Target, bacterial methylglyoxal synthase: MDKKKRIALIAHDRRKRDLLEWVSFNLGTLSKHELYATGTTGALLQEKLGLKVHRLKSGPLGGDQQIGAMIAEGKIDVLIFFWDPLEPQAHDVDVKALIRIATVYNIPVAITRSTADFLISSPLMNDVYEKIQIDYEEELERRIRKVVEGEEEET

Starting design, an 88-residue minibinder: SMTEEEKEEKLFKERLTIARILLVVHKRRMKKKKKGKKFTKKDKKEIIIKTLAKVLQFMEETGDVTKKQQKKFIKRYLKLLKEELAKE

Co-folded model of the target and the binder:
Amino acid sequence: MDKKKRIALIAHDRRKRDLLEWVSFNLGTLSKHELYATGTTGALLQEKLGLKVHRLKSGPLGGDQQIGAMIAEGKIDVLIFFWDPLEPQAHDVDVKALIRIATVYNIPVAITRSTADFLISSPLMNDVYEKIQIDYEEELERRIRKVVEGEEEET
Amino acid sequence: SMTEEEKEEKLFKERLTIARILLVVHKRRMKKKKKGKKFTKKDKKEIIIKTLAKVLQFMEETGDVTKKQQKKFIKRYLKLLKEELAKE
């Protein structure tokens, strides 16, 4: 990933104030990077801080899915996701999906303010960073192809 | 408490969200490769193979889905993704 990072900013409703405060405190560092946010979070950051943010769909309208796809496409380098642990049933599936995608593609993830503080303070935020990815694609594709072609024969 | 069938369905749905996200990614890659031309039957097959291969990676790395469940889920995802691509 390049010296200029592409940073996704997400917060559940009760965590939006915490994210706003964190972004405000770290504005000097964050302004050096490209910022992406879900529509509601992005609107809040633009309104309160005048911050240039690429606004995506709101979470309910598929903003999390947009960020997940961008991570998988190599278009997001860092995920800051202030998750609300007191809302387990409403958001549990979407949170798990996004964190799993970030894990498999091995990008830095912060789900707490403390982790975000450690991450944003790293010298690596301002340097080229070569993340490690293990490539099992060919083996897994061969296994799936056998399933797909087997289903075609049974049809 | 949840039944074993309800637990299995929750596991399936959690990975269905990932499968749909990855389907979008691989559709975009194929659209770029085809320069906007319509997908052939072979193109749709390759989109599905790449999508499900990555979903299988997610299931193996997280380890909370048995090998029997993996095979069952892949067949279910295959049906759903074929139906979704048929609308294209």
């Amino acid at each position: 990933m390049d010296k200029k990072k592409r940073i996704a900013l997400i917060a559940h409703d009760r965590r939006k104030r915490d994210l706003l405060e964190w972004v405000s405190f770290n504005l000097g560092t964050l302004s050096k990077h490209e910022l992406y946010a879900t529509g509601t979070t992005g609107a809040l950051l633009q309104e309160k801080l005048g911050l240039k943010v690429h606004r995506l769909k709101s979470g309910p309208l598929g903003g999390d899915q947009q960020i997940g796809a961008m991570i998988a496409e190599g278009k997001i380098d860092v995920l800051i996701f202030f998750w609300d642990p007191l809302e387990p049933q409403a958001h549990d599936v979407d949170v798990k999906a996004l964190i799993r995608i970030a894990t498999v593609y091995n990008i830095p993830v912060a789900i707490t303010r403390s982790t975000a503080d450690f991450l944003i303070s790293s010298p690596l935020m301002n340097d080229v960073y070569e993340k490690i990815q293990i490539d099992y694609e060919e083996e897994l594709e061969r296994r799936i192809r056998k399933v797909v072609e087997g289903e075609e024969e049974e049809t | 408490s949840m039944t074993e069938e309800e637990k299995e369905e929750k596991l399936f749905k959690e990975r269905l969200t990932i499968a749909r996200i990855l389907l979008v990614v691989h559709k975009r890659r194929m659209k770029k490769k085809k320069k906007g031309k319509k997908f052939t039957k072979k193109d749709k097959k390759e989109i599905i193979i790449k999508t499900l291969a990555k979903v299988l990676q997610f299931m193996e790395e997280t380890g909370d889905v048995t090998k029997k469940q993996q095979k069952k889920f892949i067949k279910r995802y295959l049906k759903l993704l074929k139906e979704e691509l048929a609308k294209e």

The site is almost entirely helical. Binder helix 1 lies across the target's Q65 to E73 and V93 to I101 stretches. Binder helix 2 reaches target V104 and, with helix 3, covers target L140, I144 and V148, a nonpolar strip edged with charged residues. Target R100 sits where binder helix 1, helix 2 and the following loop converge.

All structures here are computer predictions, and every outcome is calculated from the modelled interface rather than measured. Each variant is made from, and compared with, the best design so far, called the incumbent. Mutations always refer to the binder.

## Variant 1: L52F, K54R, E60D

In helix 2, L52 rests against target I144, K54 grazes target V104 and Y105, and E60 forms a salt bridge with target R143. What do L52F, K54R and E60D do together?

Result: Predicted binding is greatly reduced. The binder cannot be placed reliably on the target, so there are no new contacts to interpret. Each mutation keeps its chemical class, yet the combination is not tolerated.

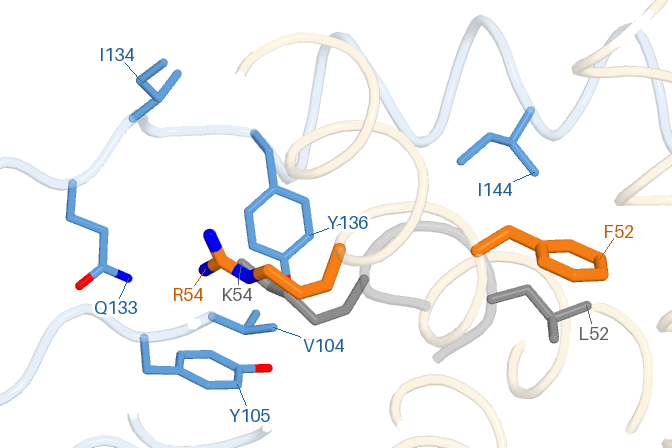
K54R and L52F near target V104, Y105 and I144, with old side chains gray, new ones orange and target residues blue. In every panel, a dashed line is a polar contact in that particular model; the discussion ignores those that don't recur across predictions.

## Variant 2: K45R

K45, in helix 2, touches target V148 and pairs with target E149 and E152, close to the positive target R145. How does K45R compare?

Result: Predicted binding is essentially unchanged, and the starting design remains the incumbent. Arginine keeps the salt bridges and the contact with target V148, suggesting that either positive side chain can serve here.

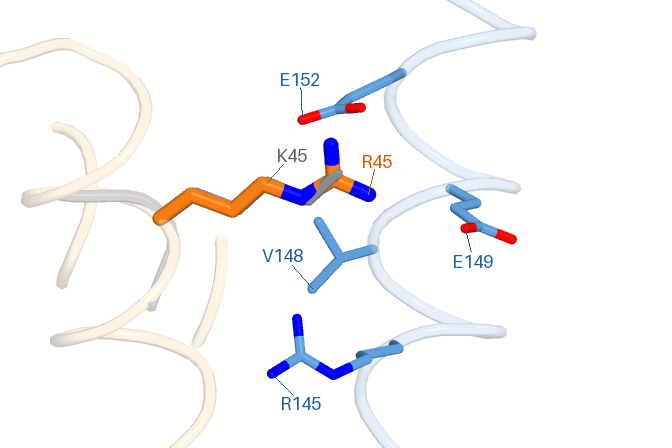
K45R beside target R145, V148, E149 and E152.

## Variant 3: F58I

The ring of F58, in helix 2, lies against target R100, I101 and V104. What happens when F58I substitutes a smaller, branched side chain?

Result: Predicted binding is greatly improved, and this variant becomes the incumbent. I58 keeps target R100 and V104 but gives up I101. Binder V25, Q57 and T62 gain contacts with target A72, V104 and R100, respectively. Removing the bulky ring may let the surrounding binder settle closer.

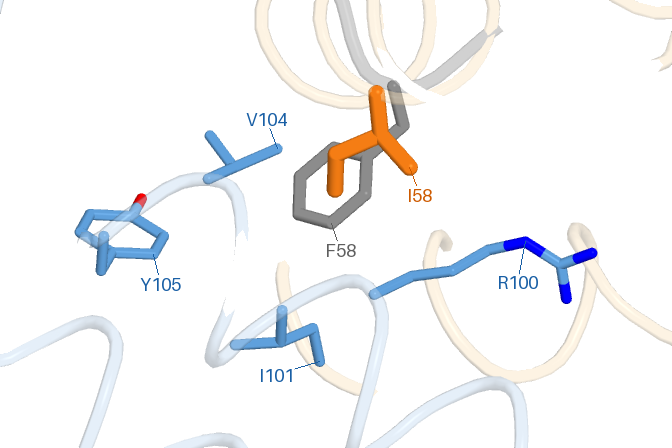
F58I among target R100, I101, V104 and Y105.

## Variant 4: D64E

Binder D64, in the loop after helix 2, makes a salt bridge with target R100. What follows when D64E lengthens it by one carbon?

Result: There is a large reduction in predicted binding, and the incumbent stays. The salt bridge survives, while binder T62 loses its contact with target R100 and binder K10 gains a bridge to target D92. The longer side chain may disturb the loop in this setting, but the contacts do not explain so large a drop.

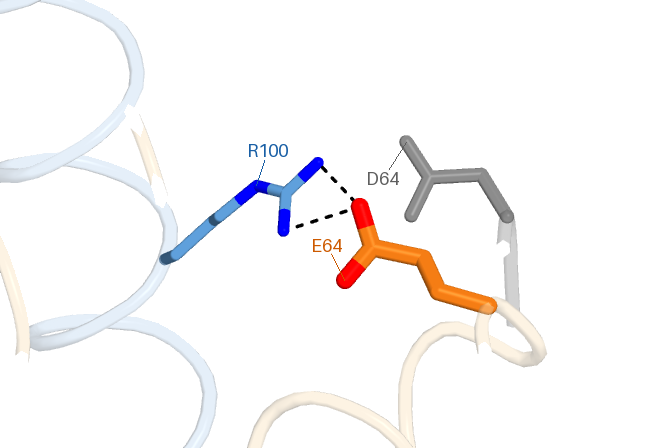
D64E next to target R100.

## Variant 5: R15L, I18V, D64E

In helix 1, R15 holds a positive charge near target R100, and I18 touches target A97, R100 and I101. Binder D64 pairs with that same arginine from the loop. How do R15L, I18V and D64E fare together?

Result: Predicted binding is improved, and all three mutations join F58I in the incumbent. L15 lies against target R100, V18 keeps the contacts of I18, and E64 adds packing to its salt bridge. Replacing charge repulsion with nonpolar contact plausibly helps, though no mutation can be credited individually. Since D64E was harmful alone, either its effect depends on its neighbours or the other mutations outweigh it.

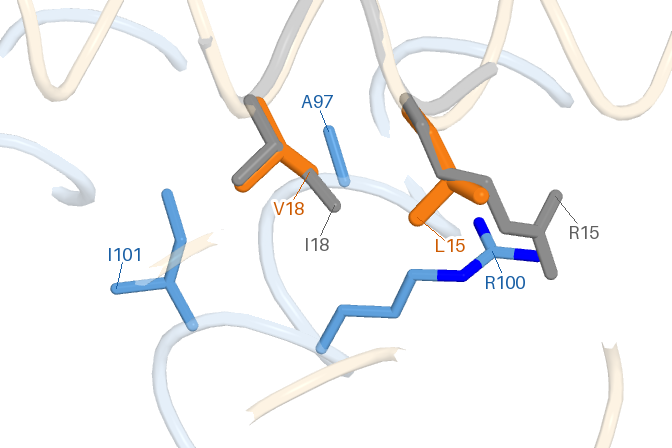
I18V and R15L with target A97, R100 and I101.

## Variant 6: E14Q, E46K, E61Q

E14, in helix 1, touches target V93 and bridges to target K96 and R100, near the negative target D92. In helix 2, E46 pairs with target R145, while E61 only brushes target T103, V104 and Y136. What is the effect of E14Q, E46K and E61Q?

Result: Predicted binding is about the same, so the mutations are not kept. Q14 hydrogen-bonds to target R100, K46 has no lasting target contact, and Q61 rests on target V104. The lost salt bridges may be dispensable, or the new contacts may compensate.

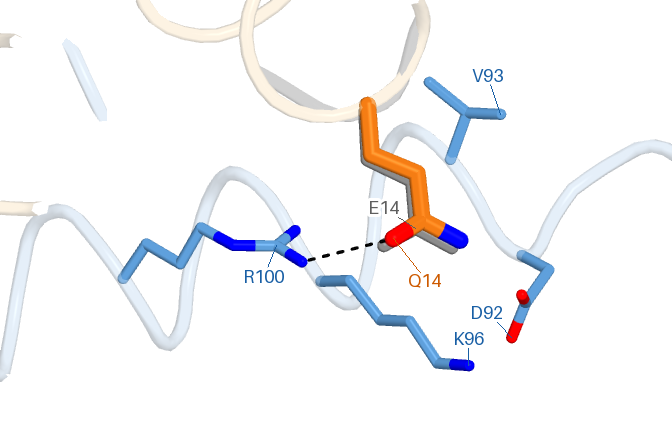
E14Q near target D92, V93, K96 and R100.

## Variant 7: E14K, I21L, E64K

Binder E14 pairs with target K96 and R100, and loop residue E64 also pairs with target R100. I21, in helix 1, sits against target Q65, G68, A69 and I101. What comes of E14K, I21L and E64K?

Result: Predicted binding is sharply reduced, and no dependable bound arrangement emerges. Lysines facing the target's positive K96 and R100 are probably repelled, although the altered shape at binder position 21 could also contribute.

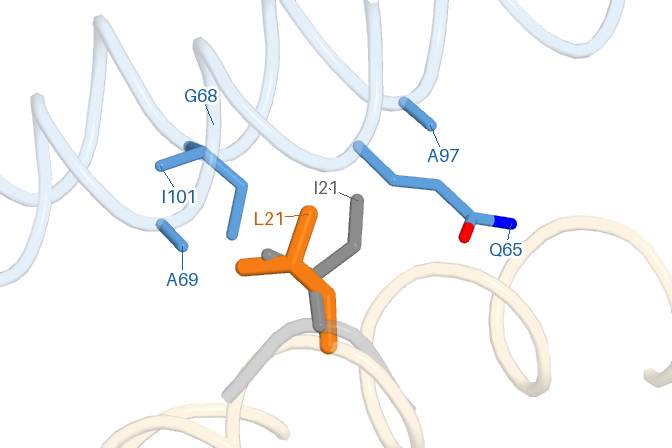
I21L with target Q65, G68, A69, A97 and I101.

## Variant 8: R29E

R29, in helix 1, donates a hydrogen bond to the backbone of target A72. Does reversing its charge with R29E matter?

Result: The incumbent stays, as predicted binding is practically unchanged. E29 makes no persistent target contact, and binder K50 loses its bridges to target E137 and E141. These polar interactions seem to add little, perhaps because water competes for them.

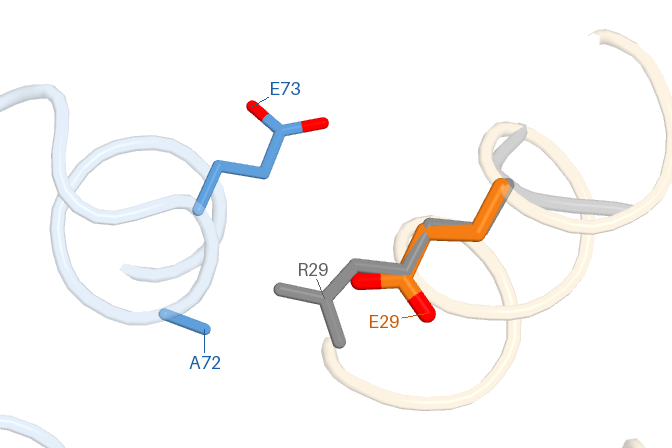
R29E beside target A72 and E73.

## Variant 9: I58R

I58, in helix 2, contacts target R100 and V104. How does the design respond to I58R?

Result: Predicted binding is greatly reduced. R58 reaches target T103 and V104 but brings its positive charge close to target R100, and binder K54 loses contact with target V104. Repulsion is a likely cause. Together with the phenylalanine comparison, this suggests a preference for a compact, nonpolar side chain.

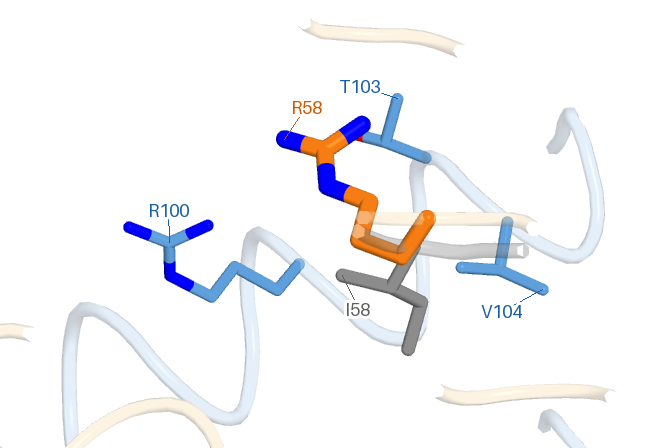
I58R near target R100, T103 and V104.

## Variant 10: T17S, E46A, A53M

T17, in helix 1, touches target A97. In helix 2, E46 bridges to target R145, and A53 faces target L140 and E141. What do T17S, E46A and A53M bring?

Result: They reduce predicted binding. S17 hydrogen-bonds to target D94, A46 loses the bridge, and M53 extends its contacts to target E137 and I144. Meanwhile, binder I49 and K50 lose contact with target E141. Methionine may crowd its neighbours, but its effect cannot be separated from the other mutations.

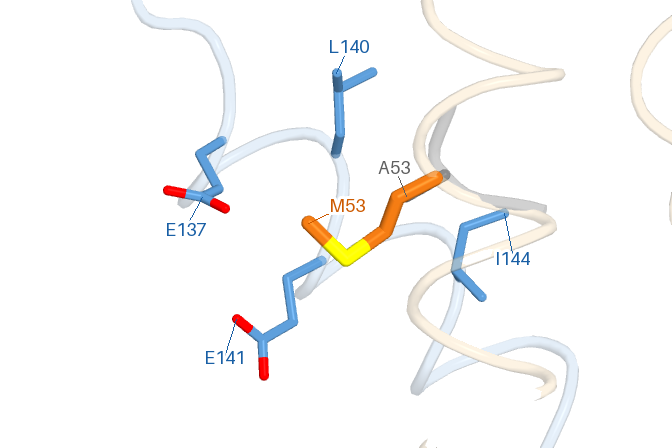
A53M against target E137, L140, E141 and I144.

## Variant 11: I74F

I74, in helix 3, leans on target I144. What does the aromatic ring of I74F do there?

Result: Predicted binding is effectively unchanged, and isoleucine stays. F74 touches the same target residue, so the position appears to have room for a larger nonpolar group without profiting from it.

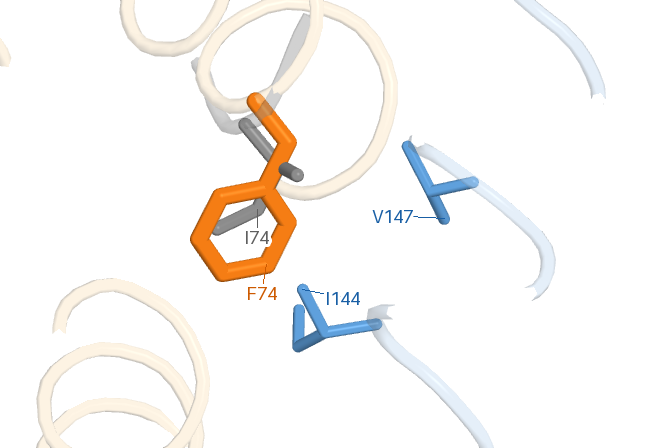
I74F beside target I144 and V147.

## Variant 12: L52A

L52 meets target I144 from helix 2. What if L52A trims it to a methyl group?

Result: The trim leaves predicted binding about the same and is not carried forward. A52 still touches target I144, while some contacts shift elsewhere. Leucine's extra bulk therefore seems to contribute little at the interface.

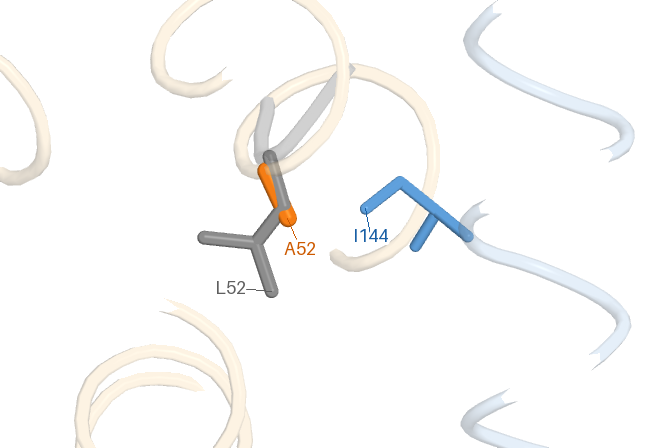
L52A next to target I144.

## Variant 13: L22A, I49V, E60Q

L22, in helix 1, skims target A72 and Y105. In helix 2, I49 lies against target E141, I144 and R145, and E60 pairs with target R143. Where do L22A, I49V and E60Q lead?

Result: Predicted binding is reduced. A22 has no stable target contact, V49 keeps the same partners with a smaller side chain, and Q60 only grazes target L140 and R143. The lost salt bridge and the smaller nonpolar surface are both plausible causes.

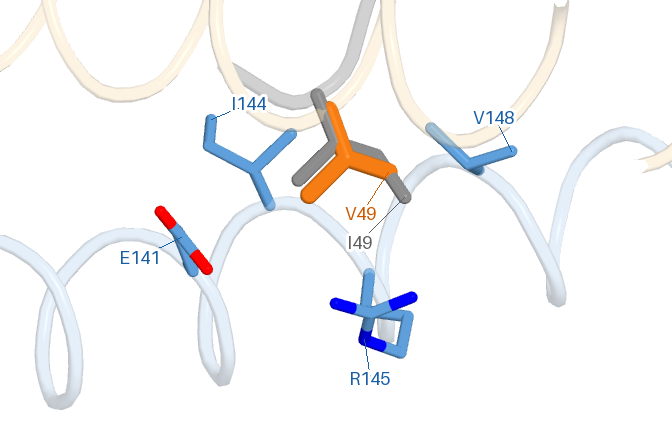
I49V among target E141, I144, R145 and V148.

## Variant 14: I21W, K45R, I49E

I21, in helix 1, contacts target Q65, G68, A69 and I101. In helix 2, K45 bridges to target E149 and E152, and I49 covers target E141, I144 and R145. How do I21W, K45R and I49E perform?

Result: Predicted binding is strongly reduced. W21 spreads onto target D64, A97 and L98, and R45 loses the salt bridges. E49 pairs with target R145, which no longer pairs with binder E46. K45R was neutral alone, so the likelier causes are the bulk of tryptophan or a charge placed against the nonpolar target I144. Touching more residues need not mean fitting better.

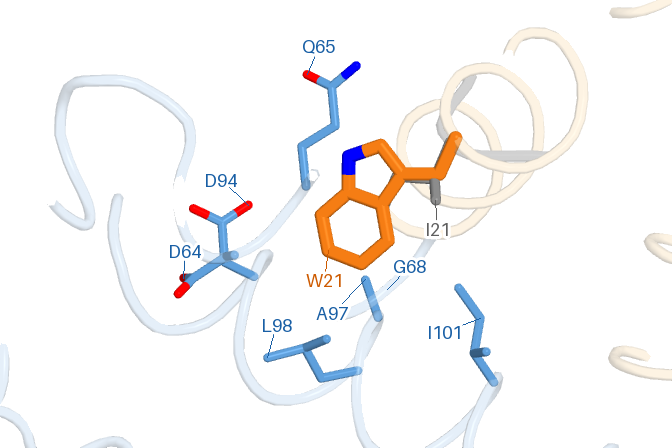
I21W with target D64, Q65, G68, A97, L98 and I101.

## Variant 15: E14W, L15Y, I21S

Along helix 1, E14 bridges to target K96 and R100, L15 touches target R100, and I21 meets target Q65, G68, A69 and I101. What happens with E14W, L15Y and I21S?

Result: Predicted binding is reduced by a wide margin. W14 touches target K96 and R100 without salt bridges, Y15 contacts and hydrogen-bonds to target R100, and S21 no longer reaches target A69 or I101. Since the bridges at position 14 were lost without net cost in variant 6, weaker packing at 21 or aromatic crowding may matter more.

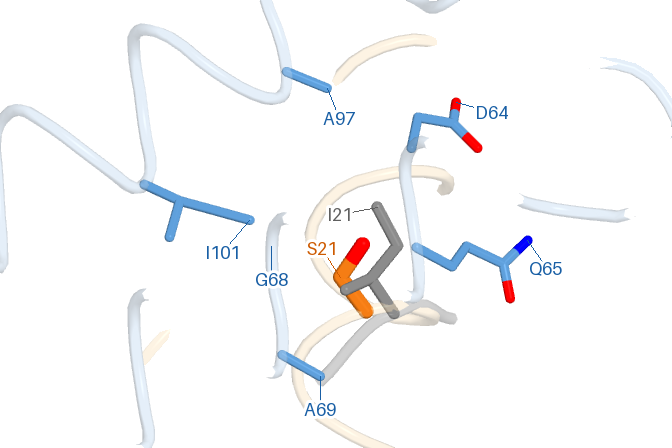
I21S near target Q65, G68, A69 and I101.

## Which design comes out best?

Variant 5, carrying R15L, I18V, F58I and D64E, is the best overall. Its predicted binding is greatly improved over the start, and its interface is modelled with confidence.

Final design: SMTEEEKEEKLFKELLTVARILLVVHKRRMKKKKKGKKFTKKDKKEIIIKTLAKVLQIMEETGEVTKKQQKKFIKRYLKLLKEELAKE

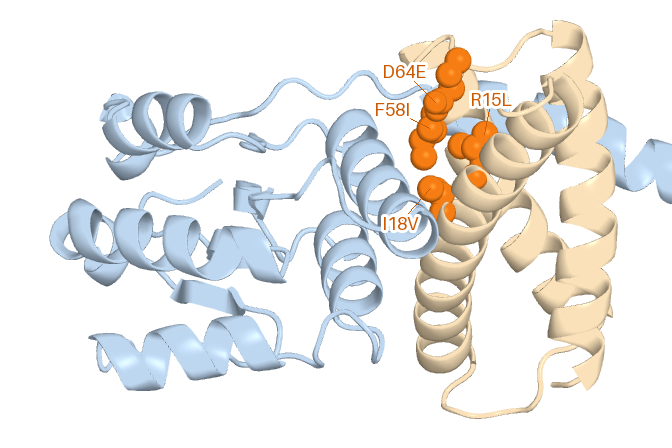
The whole final complex, with the target pale blue, the binder pale orange and side chains that differ from the start as orange spheres.

## What does this target want from a binder?

The predictions favor compact nonpolar side chains and negative charge around target R100. The clearest evidence is at binder position 58, where isoleucine far outperforms both phenylalanine and arginine. Binder L15, V18 and E64 are favored as a set, while D64E alone is disfavored.

Combined mutations suggest, less firmly, keeping binder I21 against target G68, A69 and I101, binder I49 against target I144, a small residue at binder position 53, and binder E60 opposite target R143. Binder positions 29, 45, 52 and 74 tolerate the single mutations tried.

The changes to avoid are added positive charge near target R100 and, more tentatively, a much larger or smaller side chain at binder position 21 or a charge at position 49.